Client: My target is an IstB-like ATP-binding domain-containing protein from Alphaproteobacteria, possibly just one domain of it. The binder is a 94-residue minibinder.

Target sequence: MLKNPTLDLLGHLGLAGMAKAFAEMEGNDDAASLSHAEWLALLLDQEATYRNDRRLADSGVIAPIIPR

Starting binder: SLPVATGAAILGLFLGEMAKRSKNHKIYSRLYNQVMAILAGVDRLSRATKIRRVKRIIKTLEEMYEKTKDKQERVKLKIAIQMARRLLRVVKND

In silico complex, binder last:
């Protein structure tokens, strides 16, 4: 397994969802069938989903200071 | 709702590109228009209406996946289904 500069940069920029999506598509011949726009949509979807999942987790799990 | 609008725009982008390149362009254009209608009404439409419409889009995509034999088309359909299922989760949590 070789270190990938693209993955390192995505991680450095805080784009963890894109990094995950890129890594999963690496070595997958199916990626070759996607157009530029289709690829961009896929990466954006994964990052948007990752950020939304984190927002929901942060708001629902870490707020113990308000009695119920 | 920004998360729903974002998800709808992304799914629309993907479906719109599929419509440009596929032999099944008419159905992908129809699905694109349905997604764009959700986006246009994101603040006006009820959550239940948005859920129902996204579920219908998912069902149509799944039916096409079962019928389609072309490997490249099946890959794109699988991705579109995943995007639509994620959008459904976002709508439900909105």
């Amino acid at each position: 397994m070789l270190k990938n500069p693209t993955l390192d940069l995505l991680g450095h920029l805080g784009l963890a969802g894109m990094a995950k999506a890129f890594a999963e598509m690496e070595g997958n011949d199916d990626a070759a069938s996607l157009s530029h726009a289709e690829w961009l949509a896929l990466l954006l979807d994964q990052e948007a989903t990752y950020r939304n999942d984190r927002r929901l987790a942060d708001s629902g799990v870490i707020a113990p200071i308000i009695p119920r | 709702s920004l998360p729903v609008a974002t998800g709808a725009a992304i799914l629309g982008l993907f479906l719109g590109e599929m419509a440009k390149r596929s032999k099944n362009h008419k159905i992908y254009s129809r699905l694109y228009n349905q997604v764009m209608a959700i986006l246009a009404g994101v603040d006006r439409l009820s959550r239940a209406t948005k859920i129902r419409r996204v579920k219908r889009i998912i069902k149509t995509l799944e039916e096409m996946y079962e019928k389609t034999k072309d490997k490249q088309e099946r890959v794109k359909l699988k991705i579109a289904i995943q995007m639509a299922r994620r959008l459904l989760r976002v709508v439900k949590n909105d």

Where do they meet?

Consultant: On a mostly helical target surface, where Leu34, Ala41, Leu42 and Leu44 lie among the acidic Asp30, Glu38, Asp45 and Asp53. The binder faces it with helices 1 and 4. Every structure and binding outcome here comes from computation, with nothing measured. Each mutant is built on the incumbent, the best design so far, and compared with it.

Client: Should the binder mutant Ile10Tyr with Phe14Lys be considered a gain of binding?

Consultant: No, it is predicted to lose binding, so the starting design stays. In helix 1, Ile10 lies against target Ala41, Leu44 and Asp45, and Phe14 against target Glu38 and Ala41. The mutant has no reliable placement. Extra bulk or a charge beside that alanine could be responsible.

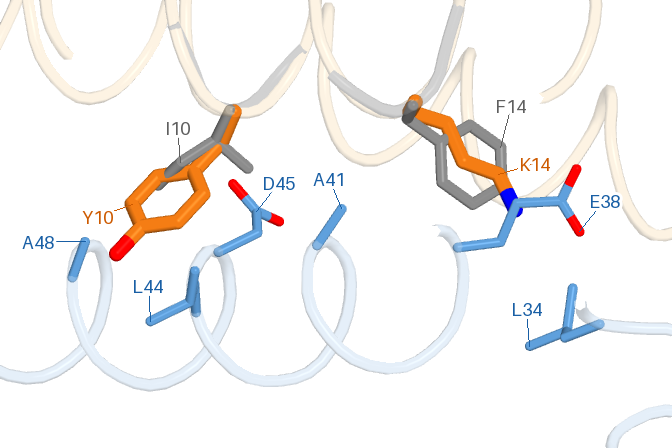
Ile10Tyr and Phe14Lys overlaid on the earlier pose near target Glu38, Ala41 and Leu44, with old side chains gray, new ones orange and target residues blue. Dashes in these pictures mark polar contacts in a single prediction; some don't hold up in repeat predictions, and the text doesn't count them.

Client: Is Lys71Glu with Val75Tyr favourable or unfavourable?

Consultant: Neither; the prediction looks neutral, and the incumbent stands. In helix 4, Lys71 grazes target Asp30, whereas glutamate makes no lasting contact. Tyr75 keeps the valine's contact with Asp30 and adds target Ala31 and Leu34, but the wider coverage brings no net gain.

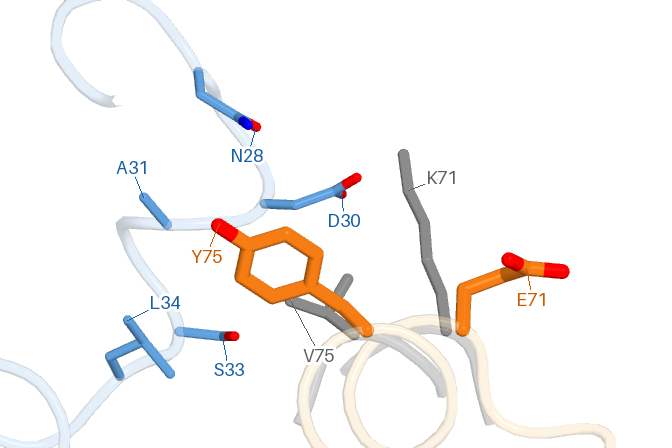
Val75Tyr and Lys71Glu near target Asp30, Ala31 and Leu34.

Client: What's the binding verdict on Lys71Tyr with Val90Ala?

Consultant: Indifferent: no real change is predicted, so neither is kept. Tyr71 rests on target Asp30 and hydrogen-bonds to it, while Ala90, further along helix 4, gives up the valine's faint contact with target Asn52. A new hydrogen bond need not improve a design.

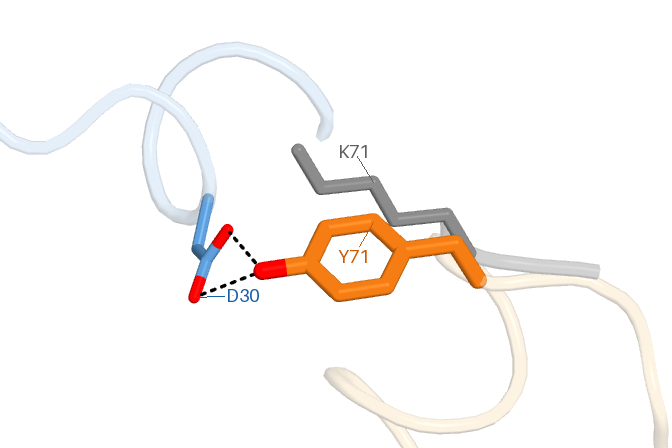
Lys71Tyr beside target Asp30.

Client: Is Phe14Tyr with Arg21Asn worse at binding than the incumbent?

Consultant: No, they are computed to be comparable, and the incumbent stays. Tyr14 adds target Leu34 to the phenylalanine's contacts. Arg21 leans on target Ser35, whereas Asn21 hydrogen-bonds to Ser35 and Glu38. Elsewhere, binder Lys78 gains a salt bridge to target Asp30 and binder Met83 loses target Leu42, so gains and losses may cancel.

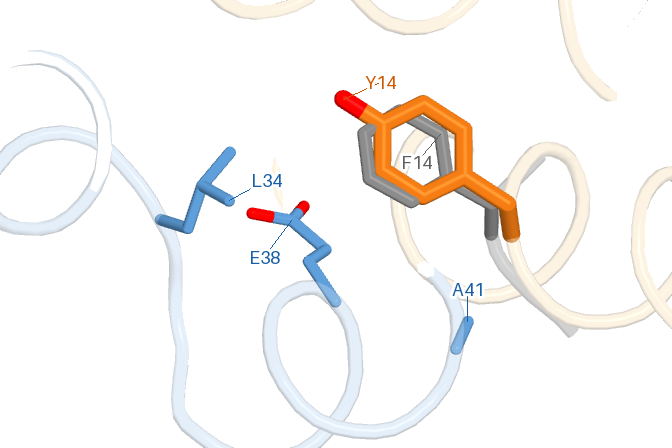
Phe14Tyr with target Leu34, Glu38 and Ala41.

Client: Does Met18Arg with Asn33Arg count as a gain of binding?

Consultant: Yes, it is predicted to gain binding and becomes the incumbent. Met18, in helix 1, only brushes target Glu38, while arginine forms a salt bridge with it. Binder position 33, in helix 2, has no regular target contact either way. Binder Leu13 also reaches target Leu40, and binder Glu17 and Lys76 gain hydrogen bonds to target Ser35 and the Ser33 backbone, respectively. The salt bridge is a plausible cause, though the mutations aren't separated.

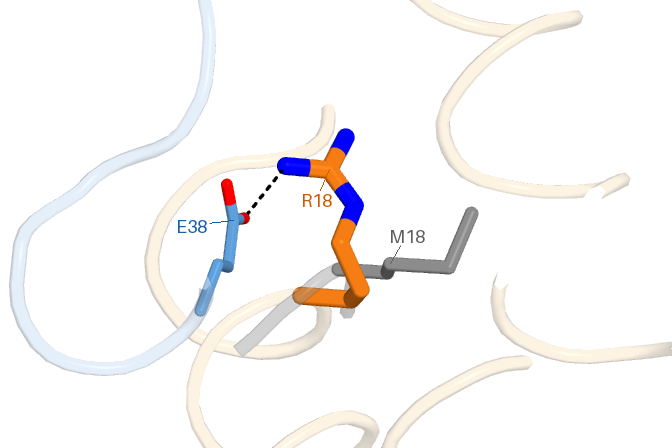
Met18Arg beside target Glu38.

Client: Would you call Arg89Tyr favourable or unfavourable?

Consultant: Neither; it looks neutral in the model and isn't adopted. Arg89, in helix 4, forms a salt bridge with target Asp53, while tyrosine just skims Asp53 and Leu56. That charge pair appears dispensable, perhaps because surrounding water weakens it.

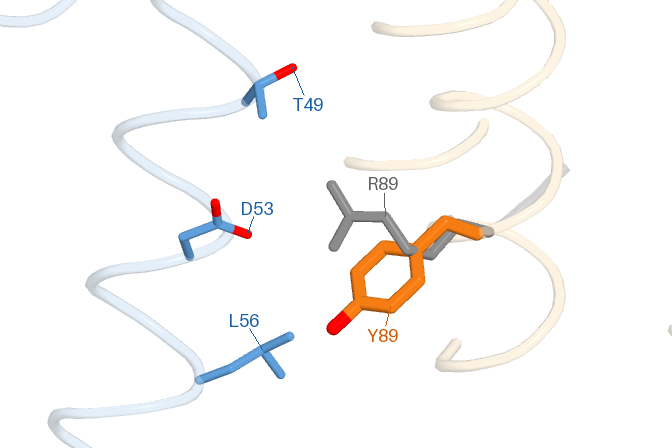
Arg89Tyr near target Thr49, Asp53 and Leu56.

Client: What's the verdict on Arg86Asn?

Consultant: Favourable: stronger binding is predicted, and it is carried forward. Arg86, in helix 4, makes a salt bridge with target Asp45 and touches Thr49. Asparagine hydrogen-bonds to both. As the only mutation, it earns the credit. A short amide, able to donate and accept hydrogen bonds, probably fits here better than a long, flexible cation.

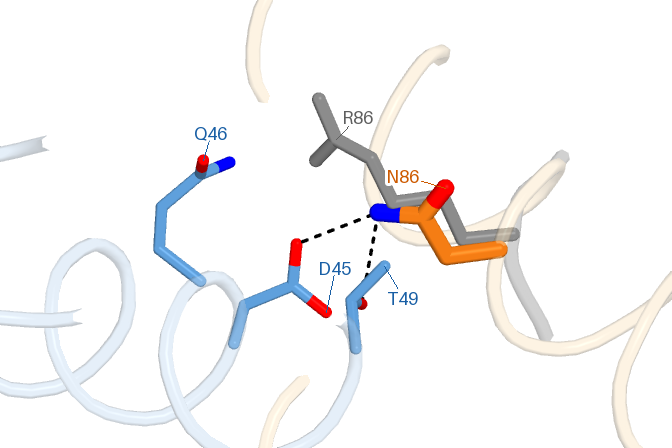
Arg86Asn with target Asp45, Gln46 and Thr49.

Client: Is the combination of Phe14Met, Met83Ile and Arg89Tyr worse than the incumbent?

Consultant: No, it's predicted to be better, and all three are kept. Met14 preserves the contacts with target Glu38 and Ala41. Ile83, in helix 4, retains target Ala41 and Asp45 but releases Leu42, which binder Ile79 picks up. Tyr89 trades the salt bridge for light contact with target Asp53, Leu56 and Ile62. Since Arg89Tyr alone looks neutral, a better hydrophobic fit around Ala41 is a reasonable guess, without singling out either mutation.

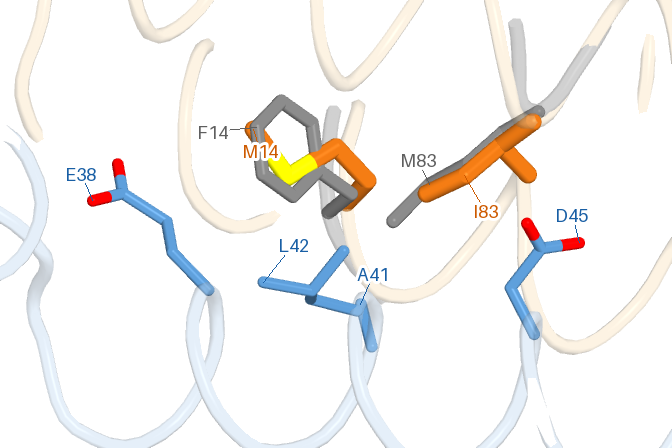
Met83Ile and Phe14Met around target Glu38, Ala41, Leu42 and Asp45.

Client: Should Ile10Asn with Ile83Arg be considered a gain of binding?

Consultant: No, the predicted loss is large, and both isoleucines stay. They cover target Ala41 and Asp45 from different helices, with Ile10 also reaching Leu44. The mutant finds no dependable binding position. Burying polar groups against an alanine, which cannot hydrogen-bond through its side chain, is probably costly.

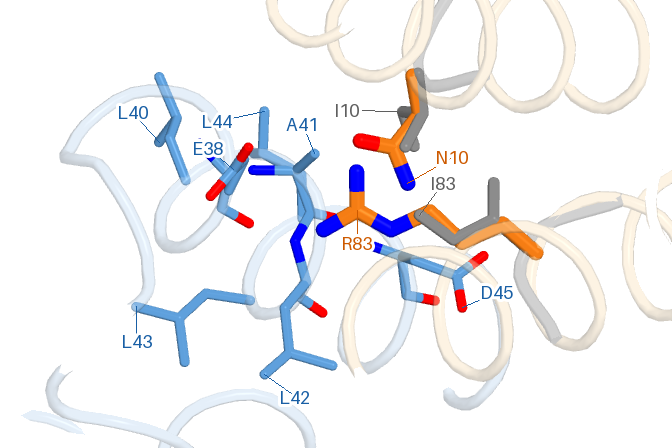
Ile10Asn and Ile83Arg overlaid on the earlier pose around target Ala41, Leu44 and Asp45.

Client: Is Leu13Val with Tyr89Phe favourable or unfavourable?

Consultant: Neither; computed binding is about level, so the incumbent remains. In helix 1, the shorter Val13 keeps target Ala41 but loses Leu40. Phe89 settles more firmly against target Leu56 and Ile62 and leaves Asp53. Both swaps may be tolerated, or they may offset each other.

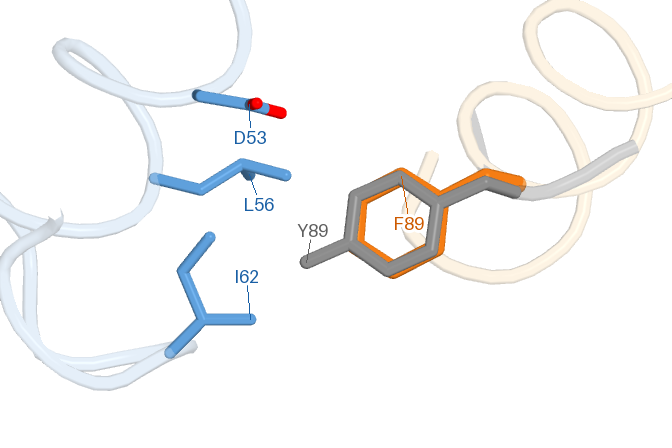
Tyr89Phe near target Asp53, Leu56 and Ile62.

Client: What's the verdict on Ile10Phe, Leu13Pro and Ile79Ser together?

Consultant: Unfavourable: much weaker predicted binding, so they are dropped. The original residues cover target Leu34, Leu40, Ala41, Leu42 and Leu44 between them, and the mutant cannot be placed with confidence. Phenylalanine may crowd the interface, proline tends to break helices, and serine removes hydrophobic surface. Any of these could contribute.

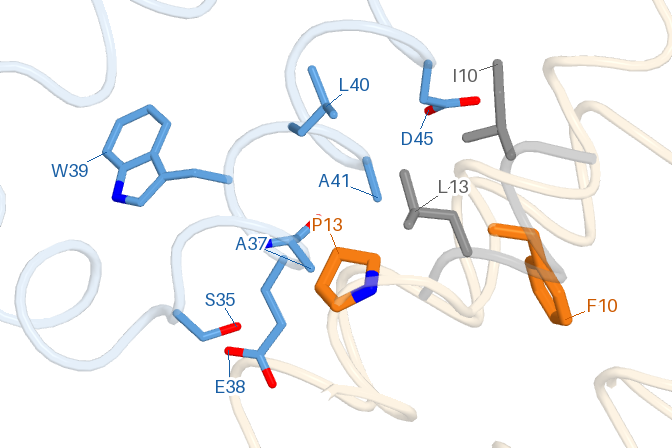
Ile10Phe and Leu13Pro overlaid on the earlier pose near target Leu40, Ala41 and Asp45.

Client: Is the mutant with Pro3Glu, Leu13Phe and Glu17Gly worse than the incumbent?

Consultant: Yes, far worse by prediction, and it is discarded. Pro3 grazes target Asn52 and Arg55; glutamate contacts both and forms a salt bridge with Arg55. Phe13 exchanges target Leu40 for Ala37 while keeping Ala41. Gly17 loses the glutamate's hydrogen bond to target Ser35 and its contacts with Ala37 and Glu38. Those losses, plus glycine's tendency to loosen a helix, may outweigh the new charge pair.

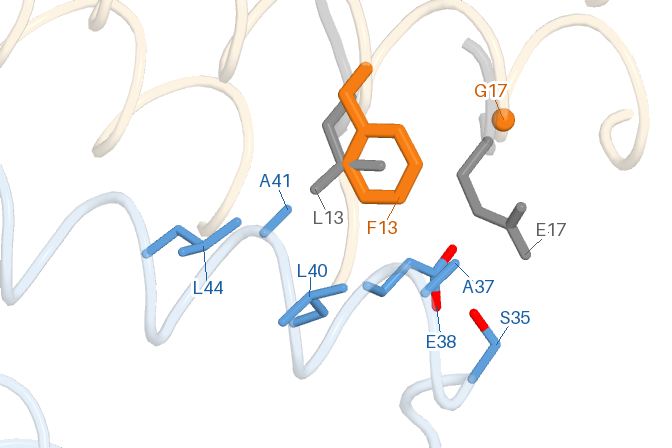
Leu13Phe and Glu17Gly near target Ser35, Ala37, Leu40 and Ala41.

Client: Does Gly7Ala with Tyr89Arg gain binding?

Consultant: No, it loses binding in the prediction, and the incumbent holds. Position 7, in helix 1, makes no consistent target contact as either residue. The restored Arg89 only grazes target Thr49, without recovering its Asp53 salt bridge, and binder Asn86 loses its packing against target Asp45. The reverse swap at 89 looks neutral in the earlier design, so the changed surroundings or Ala7 may matter.

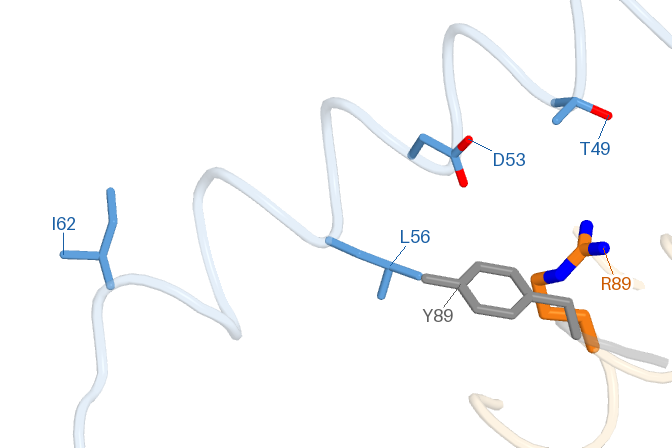
Tyr89Arg near target Thr49, Asp53, Leu56 and Ile62.

Client: Is Arg18Lys with Tyr89Leu favourable or unfavourable?

Consultant: Strongly unfavourable, as modelled, so neither is kept. Lys18 retains the positive charge but only brushes target Glu38, losing the salt bridge. Leu89 gives up the tyrosine's light contacts with target Asp53, Leu56 and Ile62. Arginine's longer reach and broad guanidinium group may matter at 18, but the two losses can't be weighed separately.

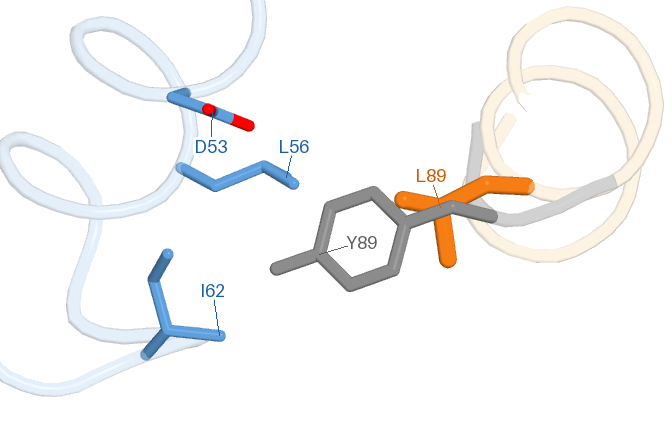
Tyr89Leu near target Asp53, Leu56 and Ile62.

Client: What's the binding verdict on Ala9Arg with Val90Ala?

Consultant: Favourable: stronger binding is expected, and this becomes the incumbent. Position 9, in helix 1, has no stable target contact before or after, and position 90 grazes target Asn52 either way. Elsewhere, binder Tyr89 gains a hydrogen bond to target Asp53, while binder Pro3 and Asn86 settle against target Asn52 and Thr49, respectively. The mutated residues' own contacts don't explain the gain, and Val90Ala also appears in a neutral pair, so any effect may be indirect.

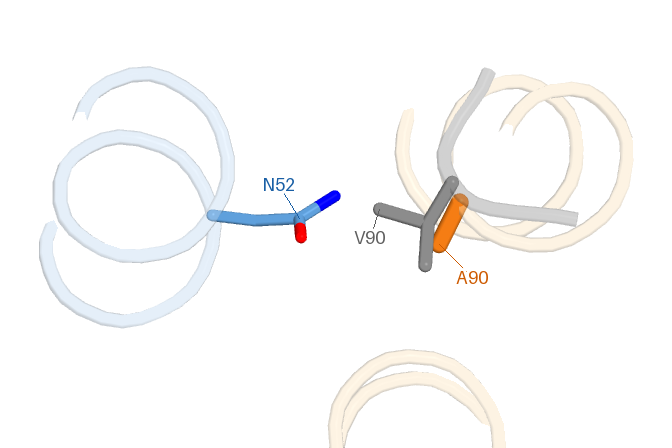
Val90Ala beside target Asn52.

Client: Is Lys76Glu with Asn93Thr worse than the incumbent?

Consultant: Yes, it is predicted to be worse and isn't retained. Lys76, in helix 4, forms a salt bridge with target Glu38 and a hydrogen bond to the target's Ser33 backbone. Glutamate loses both and puts a negative charge near Glu38. Thr93 touches target Leu56 as the asparagine does, so the charge reversal is the likelier cause.

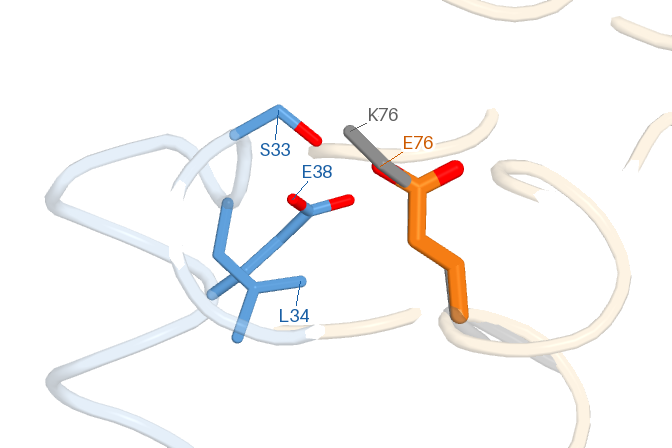
Lys76Glu with target Ser33, Leu34 and Glu38.

Client: Should Ile83Lys be considered a gain of binding?

Consultant: No, it brings a large predicted loss, and isoleucine stays. Ile83 sits against target Ala41 and Asp45, while the lysine mutant has no trustworthy pose. Despite the nearby acid, this position seems to need a nonpolar side chain. That fits methionine and isoleucine both being accommodated, and the loss with the Arg83 mutant.

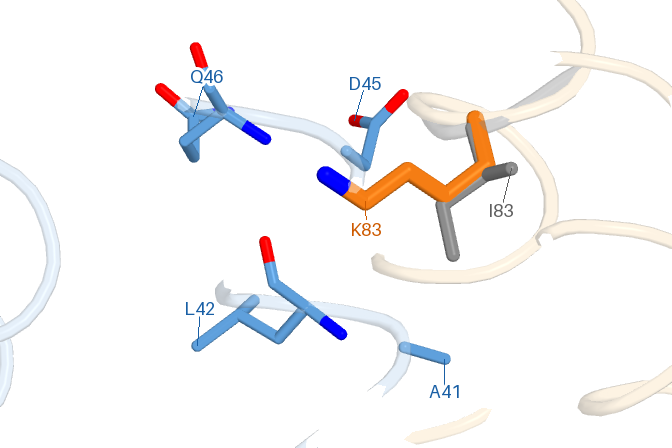
Ile83Lys overlaid on the earlier pose near target Ala41, Leu42 and Asp45.

Client: Which design comes out best overall?

Consultant: The one carrying Ala9Arg, Phe14Met, Met18Arg, Asn33Arg, Met83Ile, Arg86Asn, Arg89Tyr and Val90Ala. It is predicted to bind far better than the start, with a confidently modelled interface.

Final binder: SLPVATGARILGLMLGERAKRSKNHKIYSRLYRQVMAILAGVDRLSRATKIRRVKRIIKTLEEMYEKTKDKQERVKLKIAIQIARNLLYAVKND

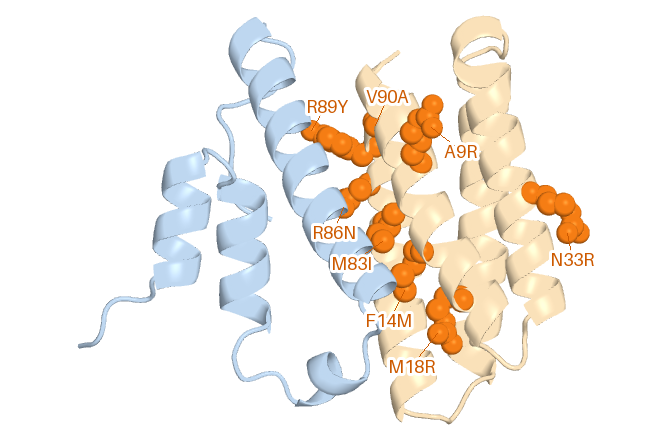
The final complex, with the target pale blue, the binder pale orange and side chains that differ from the start as orange spheres.

Client: So what does this target want from a binder?

Consultant: The predictions favour a hydrophobic centre around target Ala41 and its neighbouring leucines, supplied by binder Ile10, Leu13, Met14, Ile79 and Ile83. The evidence is clearest at 83. Every mutant replacing Ile10 also fares worse, though always with other mutations present.

Around that centre, they favour specific polar partners: binder Arg18 and Lys76 for target Glu38, Glu17 for target Ser35, and Asn86 for target Asp45 and Thr49. In the final model, Asn86 also hydrogen-bonds to target Arg68. An aromatic ring suits binder position 89, near target Asp53 and Leu56, though it shows no benefit alone. Positions 71 and 75, by target Asp30, appear permissive.

The predictions argue against charged or strongly polar side chains in the centre, and, less directly, against proline at 13, glycine at 17 and an acid at 76. They also discourage matching every target acid with a cation: beside Asp45, a neutral amide at 86 and a hydrophobic residue at 83 are both predicted to do better.